# Side-chain substitutions in a minibinder for a carrier domain

The target is the carrier domain of nonribosomal peptide synthetase 2 from Cochliobolus heterostrophus.

Target sequence: SKTESEVRNILAHISKTPTENISPLTSIYQLGLDSISAVQIASALRSQGYTIKATDVLKHTTCNDLAEHLDQIS

Starting binder sequence: PPEENLTPEERELRRVSDLIELVEDLKEALPLERAQRIRAARAQRGRESPEAIREAIREIIADLDRIRAQAERLEEMLKRRHARLRRRNGAQ

Here is the predicted structure of the unmutated complex.
Amino acid sequence: SKTESEVRNILAHISKTPTENISPLTSIYQLGLDSISAVQIASALRSQGYTIKATDVLKHTTCNDLAEHLDQIS
Amino acid sequence: PPEENLTPEERELRRVSDLIELVEDLKEALPLERAQRIRAARAQRGRESPEAIREAIREIIADLDRIRAQAERLEEMLKRRHARLRRRNGAQ
Repeated sequence: SKTESEVRNILAHISKTPTENISPLTSIYQLGLDSISAVQIASALRSQGYTIKATDVLKHTTCNDLAEHLDQIS
Repeated sequence: PPEENLTPEERELRRVSDLIELVEDLKEALPLERAQRIRAARAQRGRESPEAIREAIREIIADLDRIRAQAERLEEMLKRRHARLRRRNGAQ
């Protein structure tokens, strides 16, 4: 989906991982990311217009789950 | 007013406020990460020795306590700078 692609691109950028290596089920922890990264992810998503905090990112740790959450709150 | 109409001092105040918000977001996230990583470590029963699991949990706690302490120091510094900048901007 469009939202899932946006999330995947942000994860790829912050983790320095090519987007093709990130599946919808890859978790942020599998990418080696943590609370600092979750803040960065939330900040990037806020710049895209979403209302989201780092704790929301940590509750929805895969591309698929996070995109679903973002669709529900938009 | 829009950012292009801000003085350099007003832009700096906005940047410091934004950084404080990011540090607060981090501080709120750390307890959740702690709980999730401890849960994941405990889920390795039967695959890892009890000693390895205890060591992993100690490392998680030490790492997150270190980050939290640094975030608290940074937040204190940013709030002091924010107060100084607010006094200068209010004097103008």

All structures and binding outcomes described here come from computed models of the complex, not from measurements.

## Aspartate 25 to glutamate, leucine 30 to histidine, glutamate 33 to aspartate

Changing aspartate 25 to glutamate, leucine 30 to histidine and glutamate 33 to aspartate, all in the binder's first helix, is predicted to impair binding. In the starting design, Asp25 forms a salt bridge with target Arg46 and a hydrogen bond to the backbone of target Ala54. Leu30 touches target Ser35, to which Glu33 is hydrogen-bonded. Both acids keep their charge but change their reach, which may matter for such directional bonds. The variant has no reliable placement, and the starting design remains the running best.

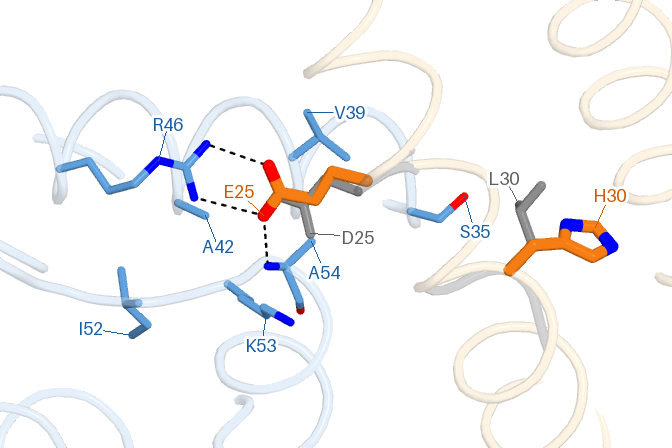
Aspartate 25 to glutamate and leucine 30 to histidine near target Ser35, Val39, Arg46 and Ala54, with old side chains gray, new ones orange and target residues blue. The close-ups each come from a single predicted structure, whose polar contacts are dashed; only those that persist from model to model count as bonds in the text.

## Alanine 29 to phenylalanine

Substituting binder alanine 29 to phenylalanine is predicted to diminish binding sharply. The alanine grazes target Ser35, Ala54, Thr55 and Leu58, and the ring leaves the complex without a dependable model. The space probably fits a methyl group but nothing so bulky, and alanine stays.

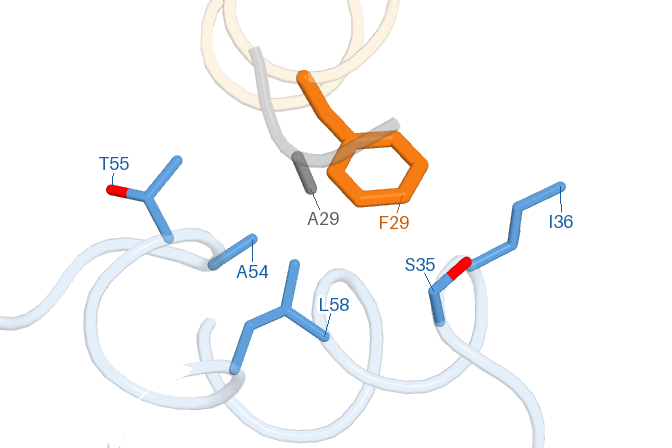
Alanine 29 to phenylalanine among target Ser35, Ala54, Thr55 and Leu58.

## Leucine 32 to isoleucine, alanine 40 to glutamate, isoleucine 67 to tryptophan

The variant with leucine 32 to isoleucine, alanine 40 to glutamate and isoleucine 67 to tryptophan is predicted to bind better, and becomes the running best. Binder Leu32 lay against target Thr55, Leu58 and Lys59, whereas Ile32 keeps just the hydrophobic contact with Leu58. Positions 40 and 67, in the first and second helices, have no lasting hold on the target before or after.

Elsewhere, binder Glu21 meets target Arg46 and binder Leu30 meets target Ile36, while binder Gln36 loses its hydrogen bonds to target Tyr29 and Leu58. The helix may have settled differently, but no single substitution can be credited.

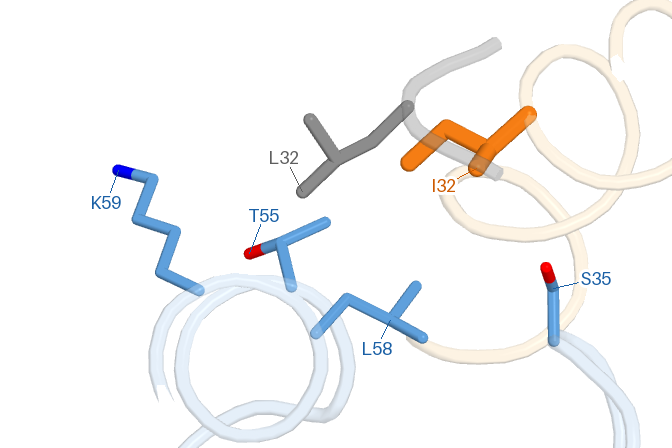
Leucine 32 to isoleucine beside target Thr55, Leu58 and Lys59.

## Glutamine 36 to isoleucine, tryptophan 67 to tyrosine

With glutamine 36 to isoleucine and tryptophan 67 to tyrosine, the binder is predicted to bind much worse. Position 36 trades a hydrogen bond to target Ser35 for contact with target Tyr29, and position 67 stays off the interface. Binder Glu21 and Leu30 lose their recently gained contacts, although others form. Removing a polar group may unsettle the helix, and neither substitution is kept.

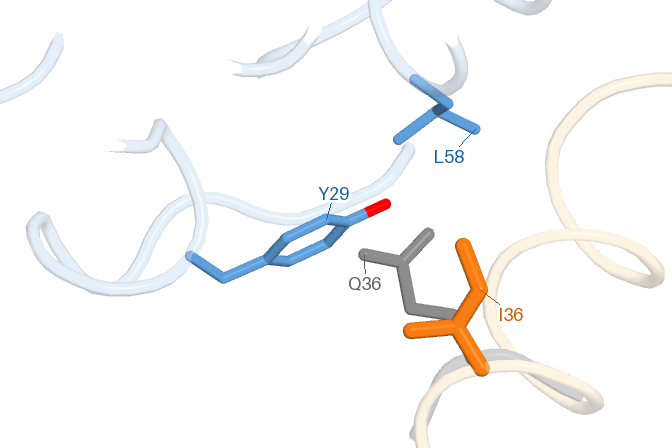
Glutamine 36 to isoleucine near target Tyr29 and Leu58, with the old binder laid onto the new pose.

## Leucine 22 to valine

Shortening binder leucine 22 to valine is predicted to boost binding. Leucine rested against target Val39, while valine only brushes Val39, Ser43 and Arg46. The contacts do not explain the gain, though a smaller side chain might let its neighbors sit more comfortably. Val22 joins the running best.

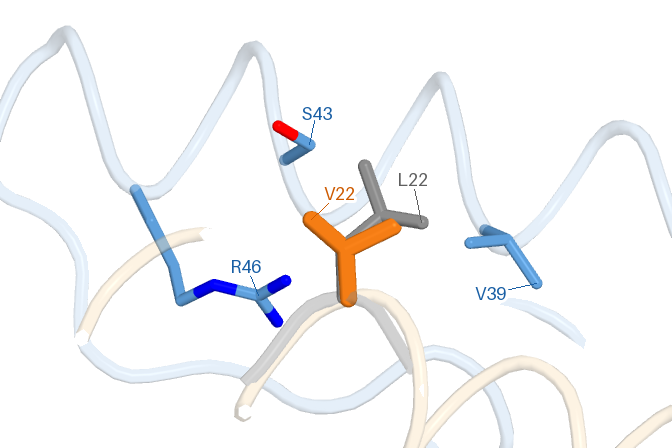
Leucine 22 to valine facing target Val39, Ser43 and Arg46.

## Aspartate 25 to glutamine, glutamate 28 to tyrosine

Together, aspartate 25 to glutamine and glutamate 28 to tyrosine are predicted to impair binding severely. In the running best, binder Asp25 pairs with target Arg46 and Lys53, and binder Glu28 also pairs with Lys53. Neutral replacements cannot form these salt bridges, which plausibly explains why no convincing complex emerges. Both acids are retained.

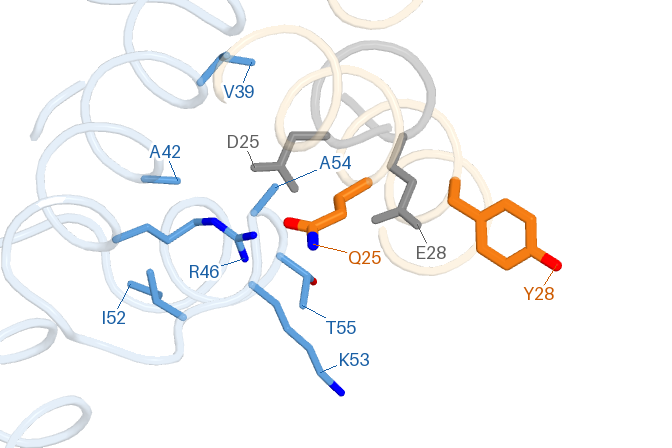
Aspartate 25 to glutamine and glutamate 28 to tyrosine near target Arg46, Lys53 and Ala54.

## Glutamate 33 to threonine, arginine 37 to isoleucine

Changing glutamate 33 to threonine and arginine 37 to isoleucine is predicted to diminish binding greatly. Binder Glu33 hydrogen-bonds to the side chain and backbone of target Ser35, despite lying near the like charge of target Asp34. Binder Arg37 forms a salt bridge with that aspartate. The replacements are short and uncharged, and the variant's placement is uncertain. Easing the repulsion apparently cannot offset the loss of these bonds, so the running best stands.

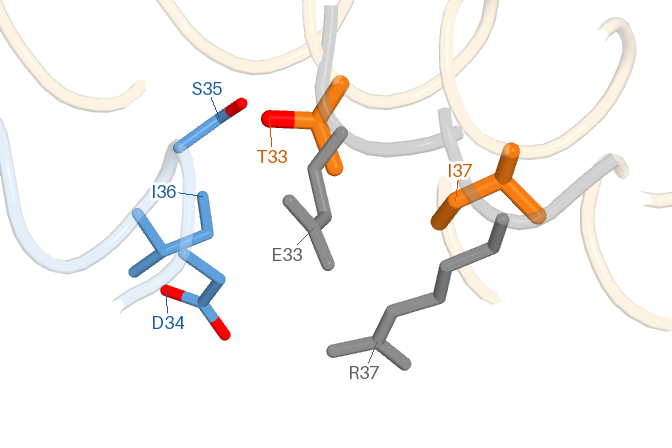
Glutamate 33 to threonine and arginine 37 to isoleucine beside target Asp34, Ser35 and Ile36.

## Aspartate 25 to glutamate

On its own, binder aspartate 25 to glutamate is predicted to impair binding heavily. Glutamate still pairs with target Arg46, but the binder sits differently. It loses the bridge to target Lys53, the hydrogen bond to the Ala54 backbone and the packing against Val39. Charge alone therefore seems insufficient here, and the shorter acid stays.

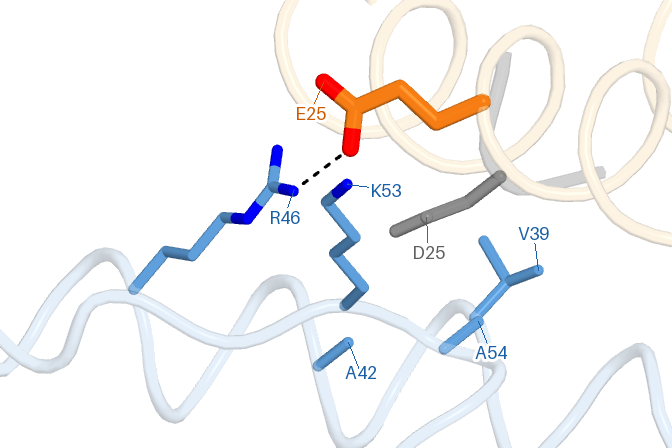
Aspartate 25 to glutamate among target Val39, Arg46, Lys53 and Ala54.

## Aspartate 25 to threonine

The variant with aspartate 25 to threonine is predicted to bind far worse. Threonine is close to aspartate in size, but cannot form salt bridges with target Arg46 or Lys53, and the model finds no trustworthy arrangement. Compactness without charge appears inadequate, and Asp25 is kept.

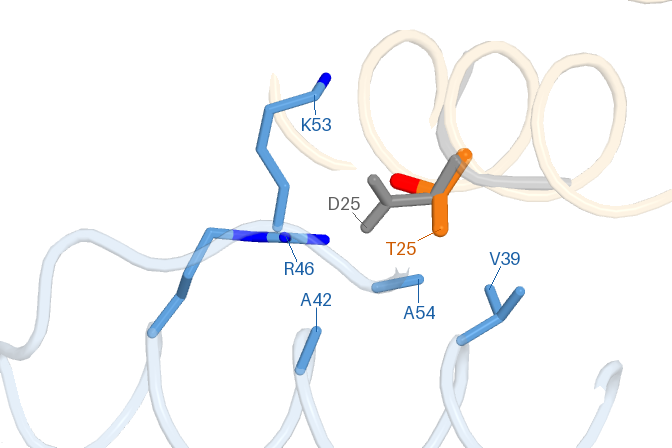
Aspartate 25 to threonine near target Arg46, Lys53 and Ala54, with the variant laid onto the earlier design's pose.

## Leucine 26 to methionine, glutamate 28 to arginine, isoleucine 32 to tryptophan

Combining leucine 26 to methionine, glutamate 28 to arginine and isoleucine 32 to tryptophan is predicted to diminish binding steeply. Binder Leu26 covered target Ile36 and Val39, Glu28 paired with target Lys53, and Ile32 touched target Leu58. Charge reversal beside the lysine and crowding by tryptophan are both plausible causes, but without a reliable structure they cannot be separated. The variant is discarded.

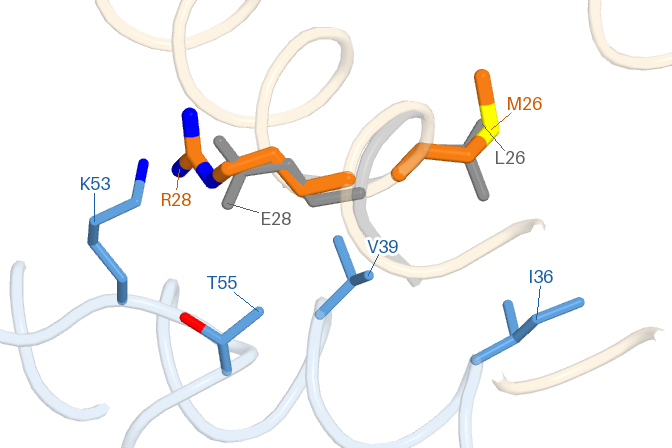
Leucine 26 to methionine and glutamate 28 to arginine near target Ile36, Val39 and Lys53, with the variant laid onto the earlier design's pose.

## Valine 22 to tyrosine, leucine 30 to isoleucine, isoleucine 32 to threonine

With valine 22 to tyrosine, leucine 30 to isoleucine and isoleucine 32 to threonine, the design is predicted to bind much worse. Binder Tyr22 lies more fully against target Val39 and Ser43 than valine did, but Ile30 only skims target Ile36. Thr32 adds contact with target Ser35 while offering Leu58 a more polar partner. The added contacts may not compensate for poorer hydrophobic matching, and none of these substitutions carries forward.

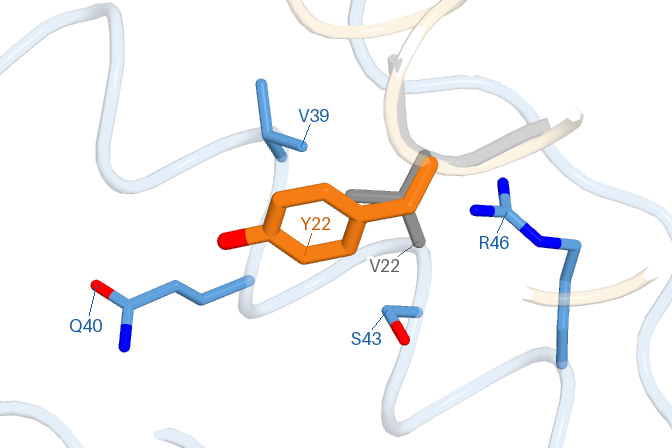
Valine 22 to tyrosine near target Val39, Gln40, Ser43 and Arg46.

## Aspartate 25 to serine

Binder aspartate 25 to serine is predicted to impair binding severely. A hydroxyl can form hydrogen bonds but cannot replace the charge pairing with target Arg46 and Lys53, and the binder's position becomes uncertain. Taken with glutamate and threonine, this suggests that the site needs both negative charge and short reach. The running best is unchanged.

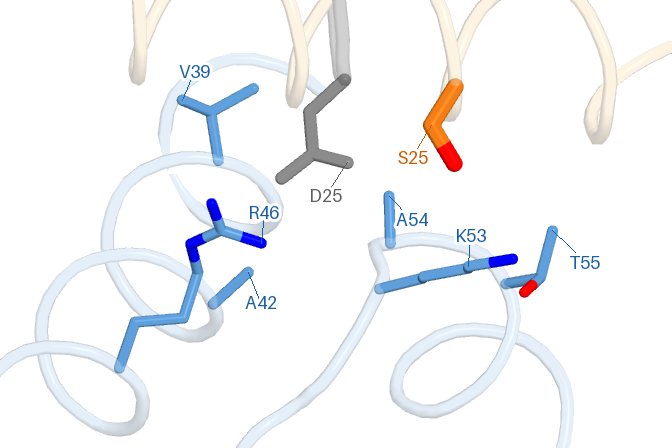
Aspartate 25 to serine near target Arg46, Lys53 and Ala54.

## Glutamate 21 to tryptophan, glutamate 28 to aspartate, isoleucine 32 to leucine

The combination of glutamate 21 to tryptophan, glutamate 28 to aspartate and isoleucine 32 to leucine is predicted to diminish binding greatly. Binder Trp21 still touches target Arg46 but gives up a salt bridge. Asp28 seems too short to pair with target Lys53, and Leu32 makes only glancing contact with target Leu58. Any of these could contribute, and all are set aside.

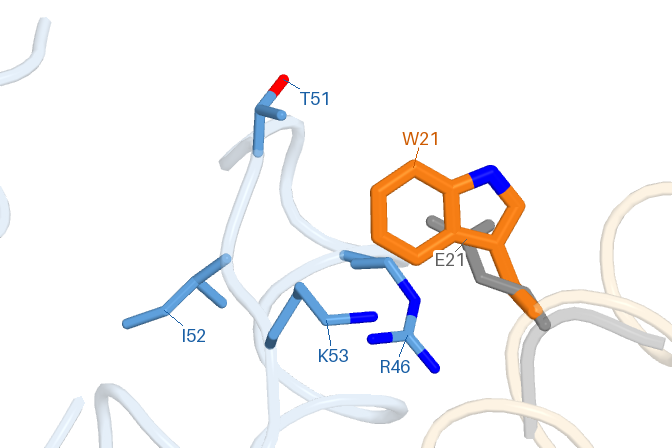
Glutamate 21 to tryptophan near target Arg46 and Lys53.

## Glutamate 21 to glutamine, glutamine 36 to arginine

Changing glutamate 21 to glutamine and glutamine 36 to arginine is predicted to improve binding. Binder Gln21 stays against target Arg46 without the salt bridge, which thus appears dispensable. Binder Gln36 had no persistent contact in the running best, whereas Arg36 reaches target Tyr29 and Asp34. A long, positive side chain plausibly suits this aromatic and acidic patch. Binder Glu28 also gains contact with target Thr55. Both substitutions enter the running best, their separate effects unknown.

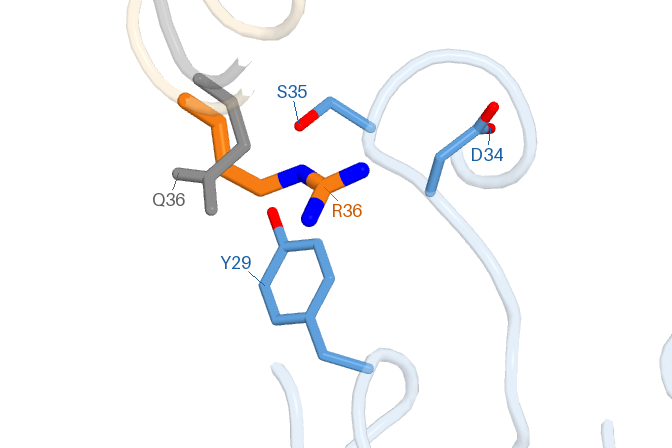
Glutamine 36 to arginine beside target Tyr29, Asp34 and Ser35.

## Arginine 58 to aspartate

Binder arginine 58 to aspartate is predicted to leave binding about the same. Neither residue engages the target from this position in the second helix, which probably explains why a charge reversal is tolerated. Arginine stays.

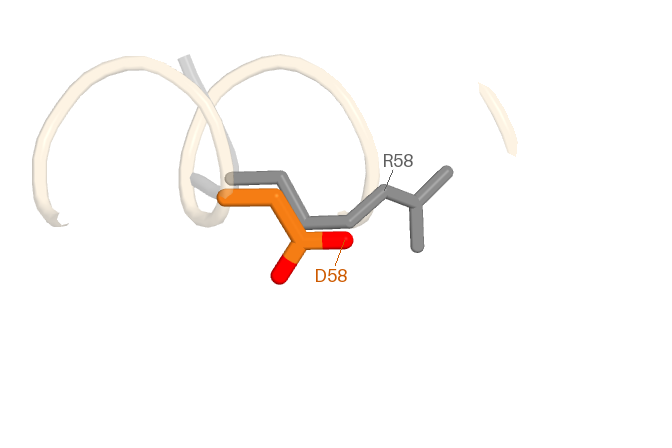
Arginine 58 to aspartate, with no target residue close enough to be drawn.

## Glutamine 21 to aspartate, valine 22 to methionine, aspartate 25 to lysine

The variant with glutamine 21 to aspartate, valine 22 to methionine and aspartate 25 to lysine is predicted to bind far worse. The binder shifts, with Asp21 leaving target Arg46 and Met22 settling against target Ala42, Arg46 and Ala54. Lys25 loses the aspartate's bonds and merely grazes target Thr55. Repulsion from the target's basic residues is a likely contributor, and the running best stands.

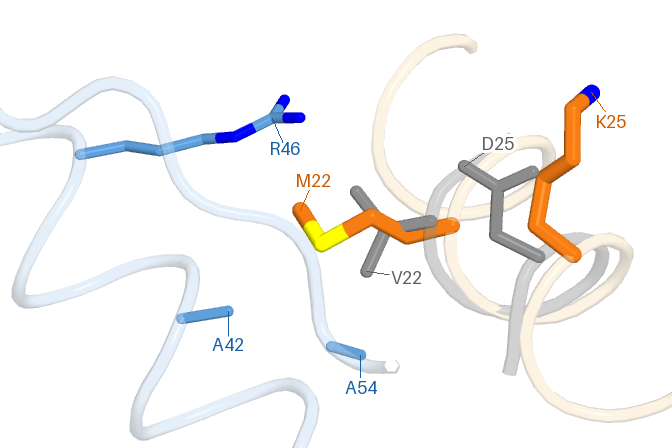
Aspartate 25 to lysine and valine 22 to methionine near target Ala42, Arg46 and Ala54, with the old binder laid onto the new pose.

## Leucine 64 to isoleucine

Binder leucine 64 to isoleucine is predicted to make little difference to binding. From the second helix, leucine brushes target Ile36, and isoleucine loses that touch. The contact appears peripheral, and leucine is retained.

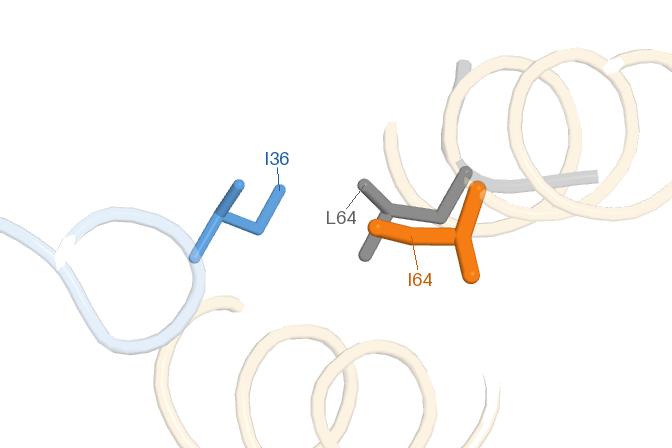
Leucine 64 to isoleucine near target Ile36.

## The resulting design

The best design overall carries Gln21, Val22, Ile32, Arg36, Glu40 and Trp67. It is predicted to bind far better than the starting design, with a confidently modelled interface.

Final binder sequence: PPEENLTPEERELRRVSDLIQVVEDLKEALPIERARRIREARAQRGRESPEAIREAIREIIADLDRWRAQAERLEEMLKRRHARLRRRNGAQ

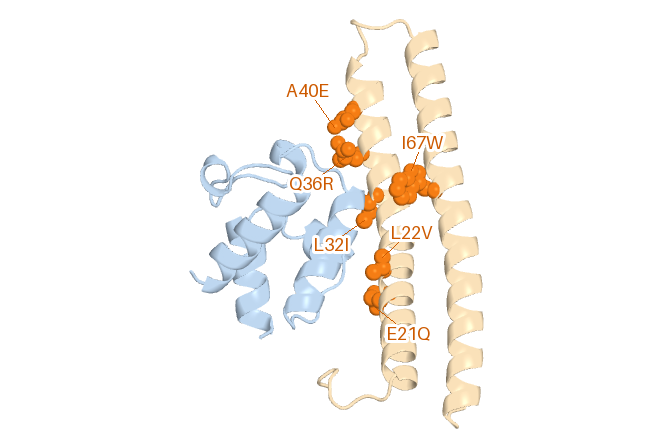
The final complex, with the target pale blue, the binder pale orange and side chains that differ from the start as orange spheres.

## What this target wants from a binder

The predictions favor an interface carried by the binder's first helix. The clearest requirement is aspartate at position 25, pairing with target Arg46 and hydrogen-bonding to the Ala54 backbone. Binder Glu28 supplies a longer acid for target Lys53. Further along, binder Glu33 bonds to target Ser35, Arg37 pairs with target Asp34, and Arg36 lies against target Tyr29 and Asp34.

Between these polar contacts, the models favor medium-sized aliphatic side chains: binder Leu26 and Leu30 against target Ile36, Leu26 also against Val39, and Ile32 against target Leu58. Binder positions 22 and 29 do best small, as valine and alanine, and neutral glutamine serves at 21.

The predictions argue against lengthening or neutralizing Asp25 and against a bulky ring at 29. Less certainly, because the substitutions came in groups, they also disfavor positive charge facing target Arg46 and Lys53, and shorter side chains at binder positions 28, 33 and 37.